Biochemist: The target is a TusA family sulfurtransferase from Pseudomonadota: MPEEKIVDARDTFCPGPLMELISFMKRAEIGDQLELLSTDEGSANDVPEWISKVGHELVSNEKIDDVWHIKVRKAK

The starting nanobody, numbered sequentially along its chain, is: QVQLVESGGGLVQVGGSLRLSCVVSGSVSDFDYVGWYRQAPGKRREMVADIFSGGRIYYAGSVKGRFTISRDNAKKTSYLQMNNVKPEDTGVYYCRLIDEDIYWGQGTQVTVSS

This is the structural model for those sequences.
Amino acid sequence: MPEEKIVDARDTFCPGPLMELISFMKRAEIGDQLELLSTDEGSANDVPEWISKVGHELVSNEKIDDVWHIKVRKAK
Amino acid sequence: QVQLVESGGGLVQVGGSLRLSCVVSGSVSDFDYVGWYRQAPGKRREMVADIFSGGRIYYAGSVKGRFTISRDNAKKTSYLQMNNVKPEDTGVYYCRLIDEDIYWGQGTQVTVSS
């Protein structure tokens, strides 16, 4: 079964959230999901752009109670 | 292999200027995510300036208004213009590229003397 992990980057600001996500992505297996939690508005643009560029999957990108919840799946 | 080579470091007087360059070689998809970081003796590496999605530029508060990051995509080169330098700017400056992974240069020493 694919694993799901939370990448809590709410205590960082740009470019920290994307860099943390990349670090977790390197350790993930293909099919795993990561959910980035960020209070940085830049993450809502940076993460989907990087995910698309590399060829991973953007599962969802939602702002809930001033926190961005960005779910991605490792595809490569 | 992707390699990042910094240059332009050295000794600079307080209030002076210095320009750092970082040349990227190897196979990279694009040159959109470049940044400069620094590490002072006994401290953690910290962000100085960064270019991100859509050309957005971030600066550490301690350098805002004094340092300027720029890039030349045709030359695969990023620059850090350091003006009005202070003693606290002393450290090893590293360039960083985000492509598929996070790539770092080996660093260039900047020493600010009074």

Structural biologist: Every structure and binding outcome here is a computational prediction, with no assay behind it.

Biochemist: Does swapping the binder's tyrosine 33 to glutamine in CDR1, arginine 56 to tyrosine in CDR2 and isoleucine 98 to phenylalanine in CDR3 cost us any binding?

Structural biologist: Yes, predicted binding drops sharply, so the starting design remains the baseline. Originally, Tyr33 contacts target Leu18 and Glu49, Arg56 pairs with target Asp46, and Ile98 rests on target Ile22. The variant cannot be placed reliably, and no single swap can be blamed.

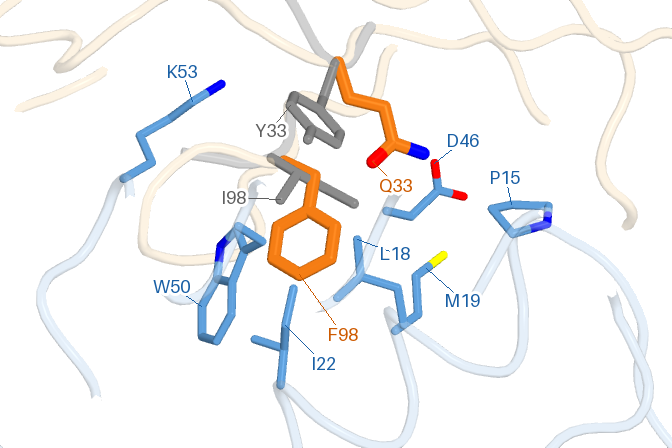
Isoleucine 98 to phenylalanine and tyrosine 33 to glutamine, overlaid on the earlier pose, with old side chains gray, new ones orange and target residues, including Leu18 and Ile22, blue. In every panel, a dashed line is a polar contact in that particular model; the text goes by what most predictions agree on, which may be fewer bonds.

Biochemist: Can a variant with tyrosine 58 to aspartate in CDR2, plus isoleucine 98 to valine and isoleucine 102 to leucine in CDR3, out-bind the baseline?

Structural biologist: No, it is predicted to fall far short. The original side chains cover target Cys14, Met19 and Ile22. Adding charge and reshaping that cover may spoil a hydrophobic fit, but the new arrangement is too uncertain to tell.

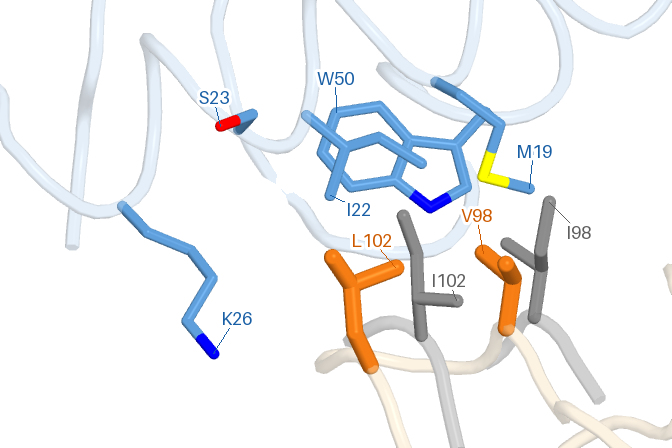
Isoleucine 98 to valine and isoleucine 102 to leucine, near target Met19 and Ile22.

Biochemist: With aspartate 32 to tyrosine in CDR1 and arginine 56 to serine, does the binder still hold on as well?

Structural biologist: No, its modelled hold is weaker. Tyr32 reaches target Leu18, Glu49 and Trp50, but the old residues' salt bridges to target Lys53 and Asp46 disappear, and binder Tyr33 lets go of Glu49. The new packing apparently cannot cover those losses.

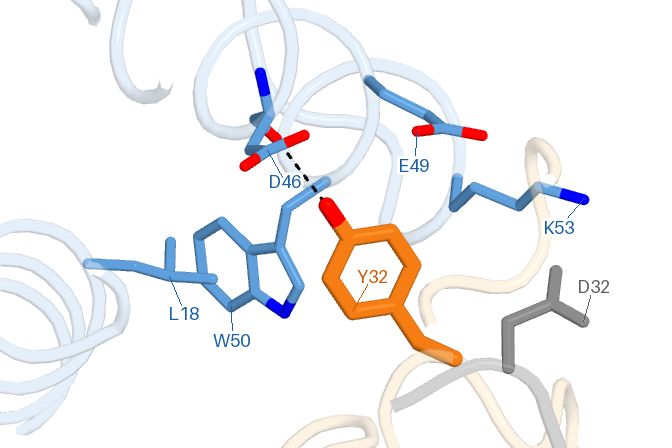
Aspartate 32 to tyrosine, among target Leu18, Asp46, Glu49, Trp50 and Lys53.

Biochemist: Does aspartate 50 to glycine, in CDR2, cost us anything?

Structural biologist: Yes, computed binding falls. Asp50 only grazes target Pro15, and the variant has no dependable placement, so contacts don't explain it. Glycine's flexibility might unsettle the start of the loop.

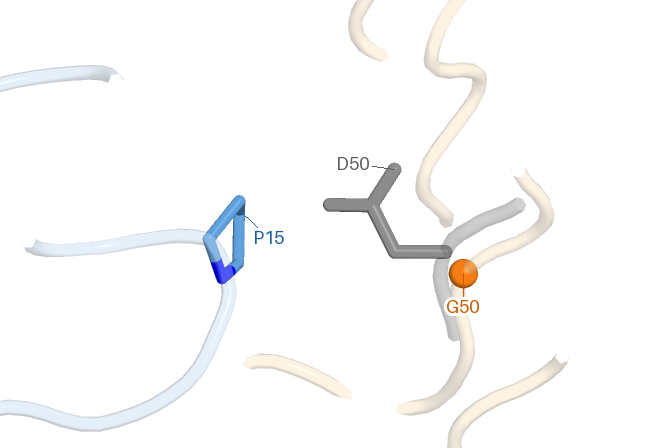
Aspartate 50 to glycine, beside target Pro15.

Biochemist: Can phenylalanine 52 to glycine in CDR2, with aspartate 101 to threonine in CDR3, beat the baseline?

Structural biologist: No, the prediction is about a tie, and the baseline stays. Phe52's packing against target Cys14, Pro15, Leu18 and Asp46 goes, as does Asp101's salt bridge to target Lys26. New contacts may compensate, including binder Asp50 against target Pro15 and binder Asp99 pairing with target Lys53.

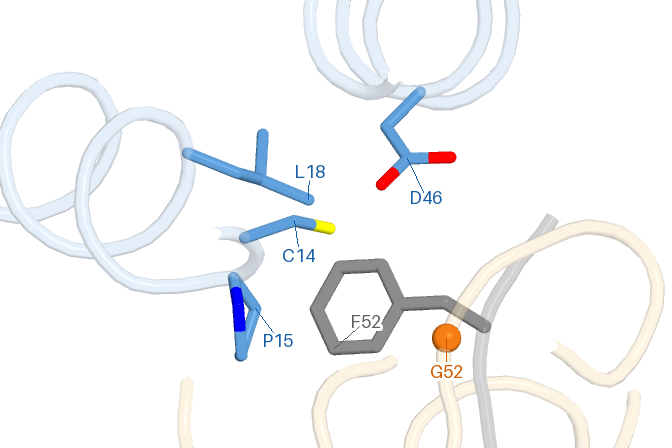
Phenylalanine 52 to glycine, with target Cys14, Pro15, Leu18 and Asp46.

Biochemist: Does the hold survive aspartate 30 to glutamate in CDR1 and arginine 56 to proline?

Structural biologist: Yes, it is predicted to hold about as well, though the binder shifts. Position 30 trades its salt bridge with target Lys53 for one with Lys26, while position 56 leaves target Asp46 and lies against Leu18. This looks like an even exchange, and neither swap is kept.

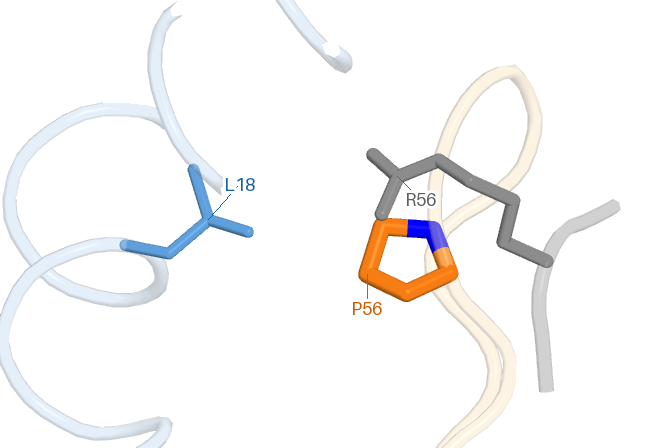
Arginine 56 to proline near target Leu18, with the old binder overlaid on the new pose.

Biochemist: Is there a cost to aspartate 32 to arginine together with tyrosine 58 to asparagine?

Structural biologist: Yes, a large predicted one. Asp32 sits near target Glu49 but pairs with target Lys53, so arginine could exchange one repulsion for another. Asparagine also offers target Cys14 less surface than tyrosine does. Without a trustworthy structure for the variant, both ideas are guesses.

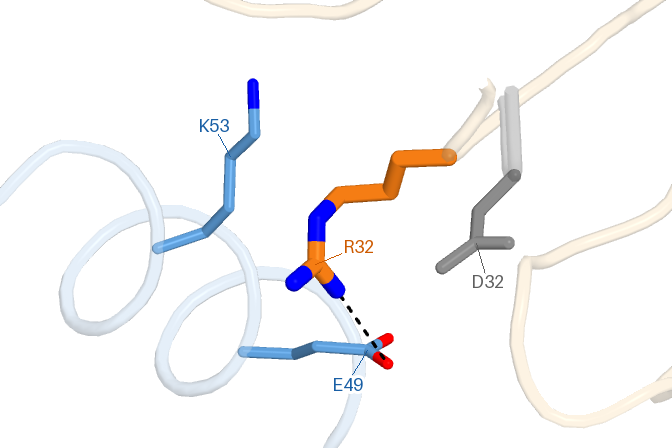
Aspartate 32 to arginine, near target Glu49 and Lys53.

Biochemist: Can phenylalanine 52 to leucine alone out-bind the baseline?

Structural biologist: Yes, by a wide predicted margin, and it becomes the baseline. Leu52 gives up target Leu18 but retains Cys14, Pro15 and Asp46. Next door, binder Ser53 switches its hydrogen bonding from target Glu49 to Asp46, and binder Asp50 settles against Pro15. A smaller hydrophobic side chain probably lets the loop seat better while preserving packing that glycine cannot supply.

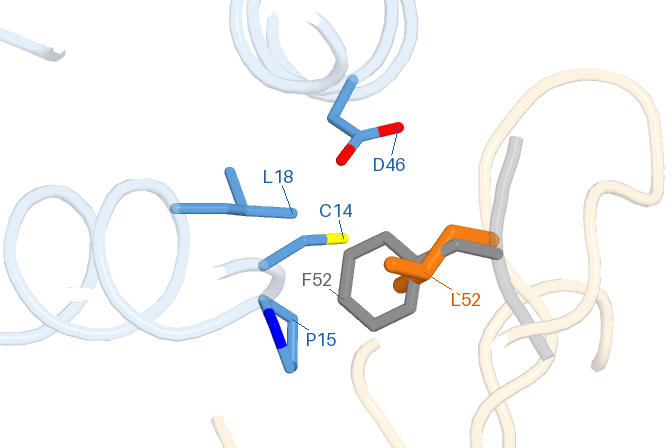
Phenylalanine 52 to leucine, with target Cys14, Pro15, Leu18 and Asp46.

Biochemist: Does a variant with glutamate 100 to proline, in CDR3, hold on as well as that?

Structural biologist: No, its computed hold is much weaker. Pro100 keeps glutamate's contact with target Val54 and adds packing and a backbone hydrogen bond to target Trp50. However, binder Asp99 loses its own bond to Trp50, and binder Asp101 leaves target Lys26. Proline's rigid backbone may pull its neighbours out of position.

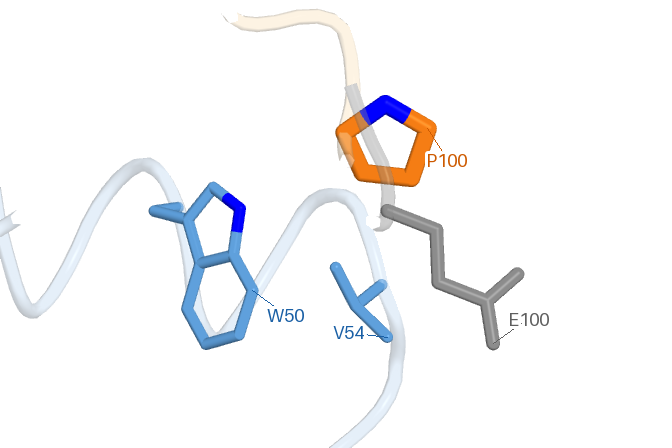
Glutamate 100 to proline, beside target Trp50 and Val54.

Biochemist: Do phenylalanine 31 to leucine and tyrosine 33 to phenylalanine, both in CDR1, cost any binding?

Structural biologist: No, predicted binding improves, and both join the baseline. Position 31 makes no lasting target contact either way. Phe33 loses tyrosine's hydrogen bond to target Glu49, but still lies against Leu18 and Glu49 and adds Asp46. Binder Asp99 also replaces Asp32 in pairing with target Lys53. The ring seems to matter more than its hydroxyl, though either swap could be responsible.

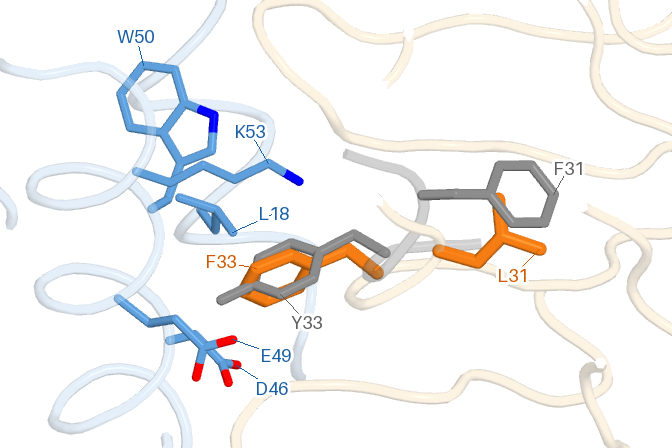
Tyrosine 33 to phenylalanine and phenylalanine 31 to leucine, with target Leu18, Asp46, Glu49 and Lys53.

Biochemist: Can aspartate 50 to glutamate with isoleucine 98 to lysine out-bind this baseline?

Structural biologist: No, it falls far short in the prediction, with no convincing bound arrangement. In the baseline, Asp50 meets target Pro15, and Ile98 sits against target Leu18 and Met19. Burying lysine's charge there would probably be costly, and the longer glutamate may also fit poorly.

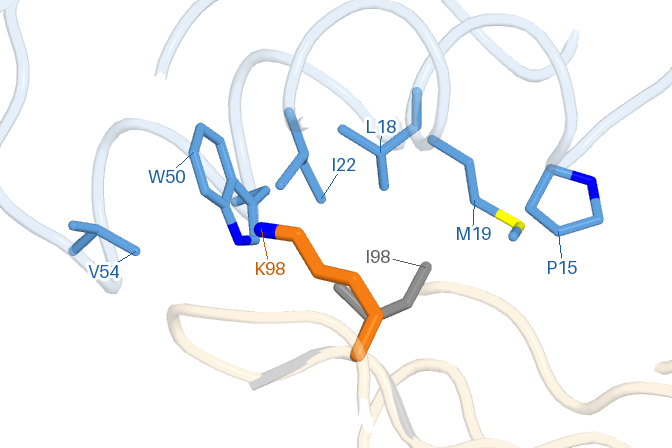
Isoleucine 98 to lysine, overlaid on the earlier pose near target Pro15, Leu18, Met19 and Ile22.

Biochemist: If we return phenylalanine 33 to tyrosine and swap isoleucine 102 to alanine, does it hold as well?

Structural biologist: No, it is expected to hold far less well. Tyr33 hydrogen-bonds to target Glu49 and the Asp46 backbone, but Ala102 scarcely reaches target Met19 and Ile22, which isoleucine covers. Lost hydrophobic packing is a plausible cause, although the swaps aren't separated.

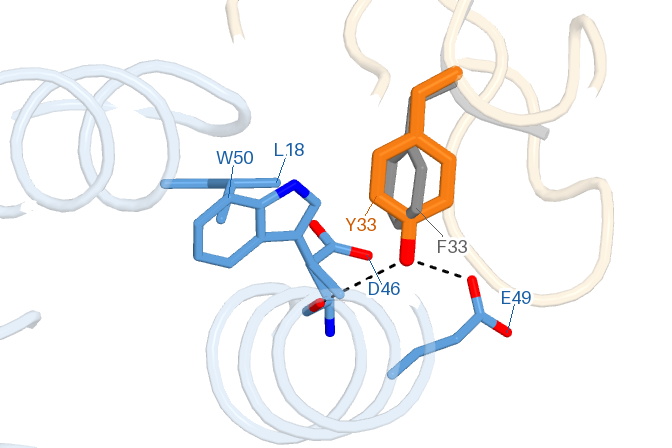
Phenylalanine 33 to tyrosine, among target Leu18, Asp46, Glu49 and Trp50.

Biochemist: Do we pay anything for serine 29 to leucine and aspartate 30 to serine in CDR1, plus isoleucine 102 to valine?

Structural biologist: No, modelled binding rises, and all three are carried forward. Where Ser29 only brushes target Lys53, Leu29 rests against both Lys53 and Val54. Ser30 replaces a salt bridge to that lysine with a hydrogen bond, and Val102 still covers target Met19 and Ile22. The added nonpolar contact may help, but the credit belongs to the set.

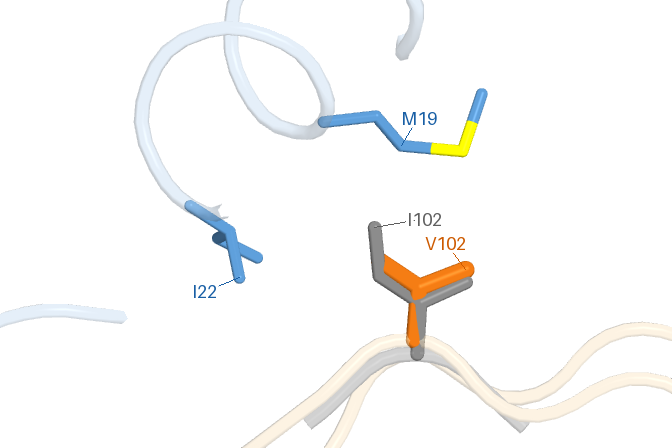
Isoleucine 102 to valine, against target Met19 and Ile22.

Biochemist: Can glycine 54 to aspartate and arginine 56 to glutamate in CDR2, with valine 102 to methionine, beat that baseline?

Structural biologist: No, predicted binding is far weaker. Asp54 keeps the backbone hydrogen bond to target Glu49 but brings a negative charge beside it. Glu56 loses the salt bridge to target Asp46, and Met102 retains target Met19 without Ile22. Adding acids opposite an acidic stretch of helix is probably part of the trouble.

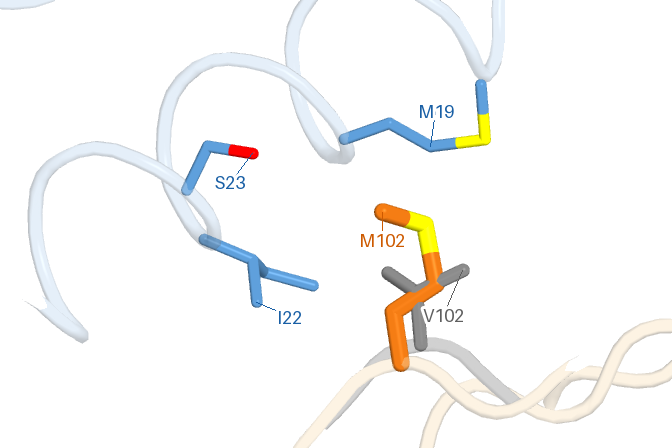
Valine 102 to methionine, near target Met19, Ile22 and Ser23.

Biochemist: Does the binder hold on as well with serine 53 to methionine, in CDR2?

Structural biologist: No, much less well, by the prediction. Ser53 nestles against target Asn45, Asp46 and Glu49, hydrogen-bonding to Asp46. Methionine keeps only the Glu49 contact, and binder Phe33 and Gly54 both lose their interactions with that glutamate. The site appears to need something small and polar.

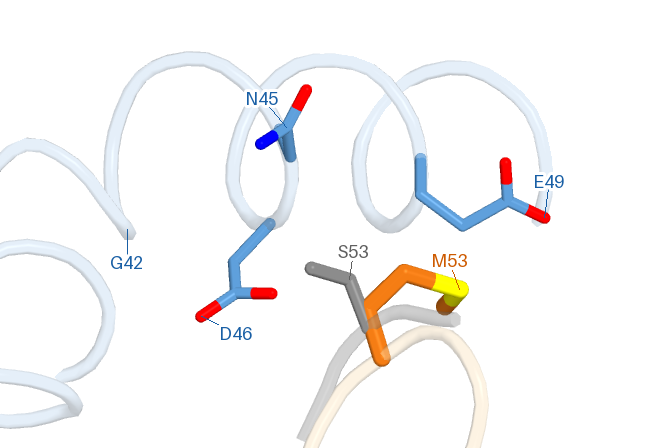
Serine 53 to methionine, with target Gly42, Asn45, Asp46 and Glu49.

Biochemist: Does phenylalanine 33 to arginine, with arginine 56 to leucine, cost us binding?

Structural biologist: Yes, the computed loss is large. Arg33 keeps contact with target Leu18 and Trp50 and forms salt bridges to Asp46 and Glu49, but comes close to the target's positive Lys53. Leu56 loses arginine's link to Asp46, and binder Ser53 loses some of its hydrogen bonding there. The new charge pairs seemingly cannot repay that disruption.

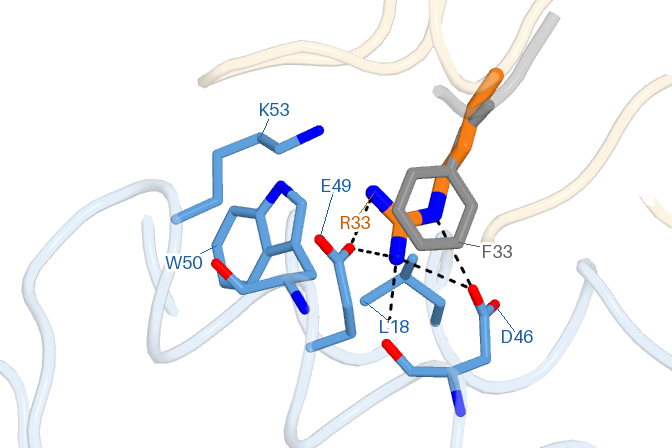
Phenylalanine 33 to arginine, among target Leu18, Asp46, Glu49, Trp50 and Lys53.

Biochemist: Which design comes out best overall?

Structural biologist: The one combining serine 29 to leucine, aspartate 30 to serine, phenylalanine 31 to leucine, tyrosine 33 to phenylalanine, phenylalanine 52 to leucine and isoleucine 102 to valine. It is predicted to bind far better than the start, with a confidently modelled interface.

Its sequence is: QVQLVESGGGLVQVGGSLRLSCVVSGSVLSLDFVGWYRQAPGKRREMVADILSGGRIYYAGSVKGRFTISRDNAKKTSYLQMNNVKPEDTGVYYCRLIDEDVYWGQGTQVTVSS

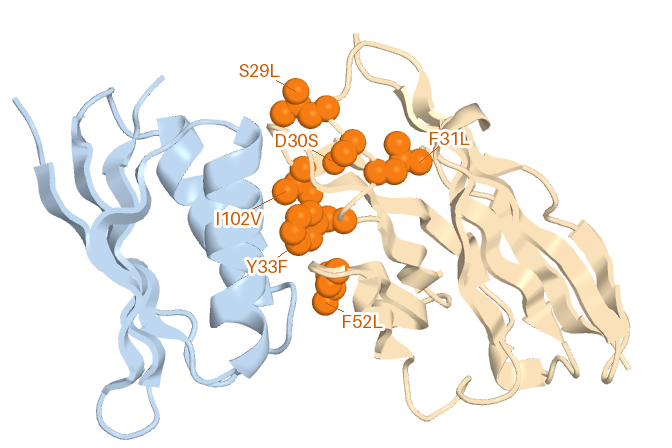
The whole final complex, with the target pale blue, the binder pale orange and side chains that differ from the start as orange spheres.

Biochemist: So what does this target want from a binder?

Structural biologist: The predictions favor medium-sized aliphatic side chains on its hydrophobic patch: binder Leu52 on target Cys14 and Pro15, and binder Ile98 and Val102 across target Leu18, Met19 and Ile22. In CDR1, they favor a combination that puts Phe33's ring against target Leu18 and Trp50, and Leu29 against target Lys53 and Val54.

Along the acidic stretch of helix, they favor small, polar Ser53 bonding to target Asp46, accompanied by Arg56's salt bridge and Gly54's backbone bond to target Glu49. The CDR3 acids Asp99, Glu100 and Asp101 pair with target Lys53, Lys76 and Lys26, respectively. Some salt bridges look replaceable, since variants lacking Arg56 or Asp101 can tie.

Single swaps argue against methionine at binder position 53, proline at 100 and glycine at 50. Combined swaps suggest, less firmly, avoiding charge at 33 or 98, acids at 54 and 56, and a side chain as short as alanine at 102. Above all, the predictions favor judging a new contact together with what its neighbours gain or lose.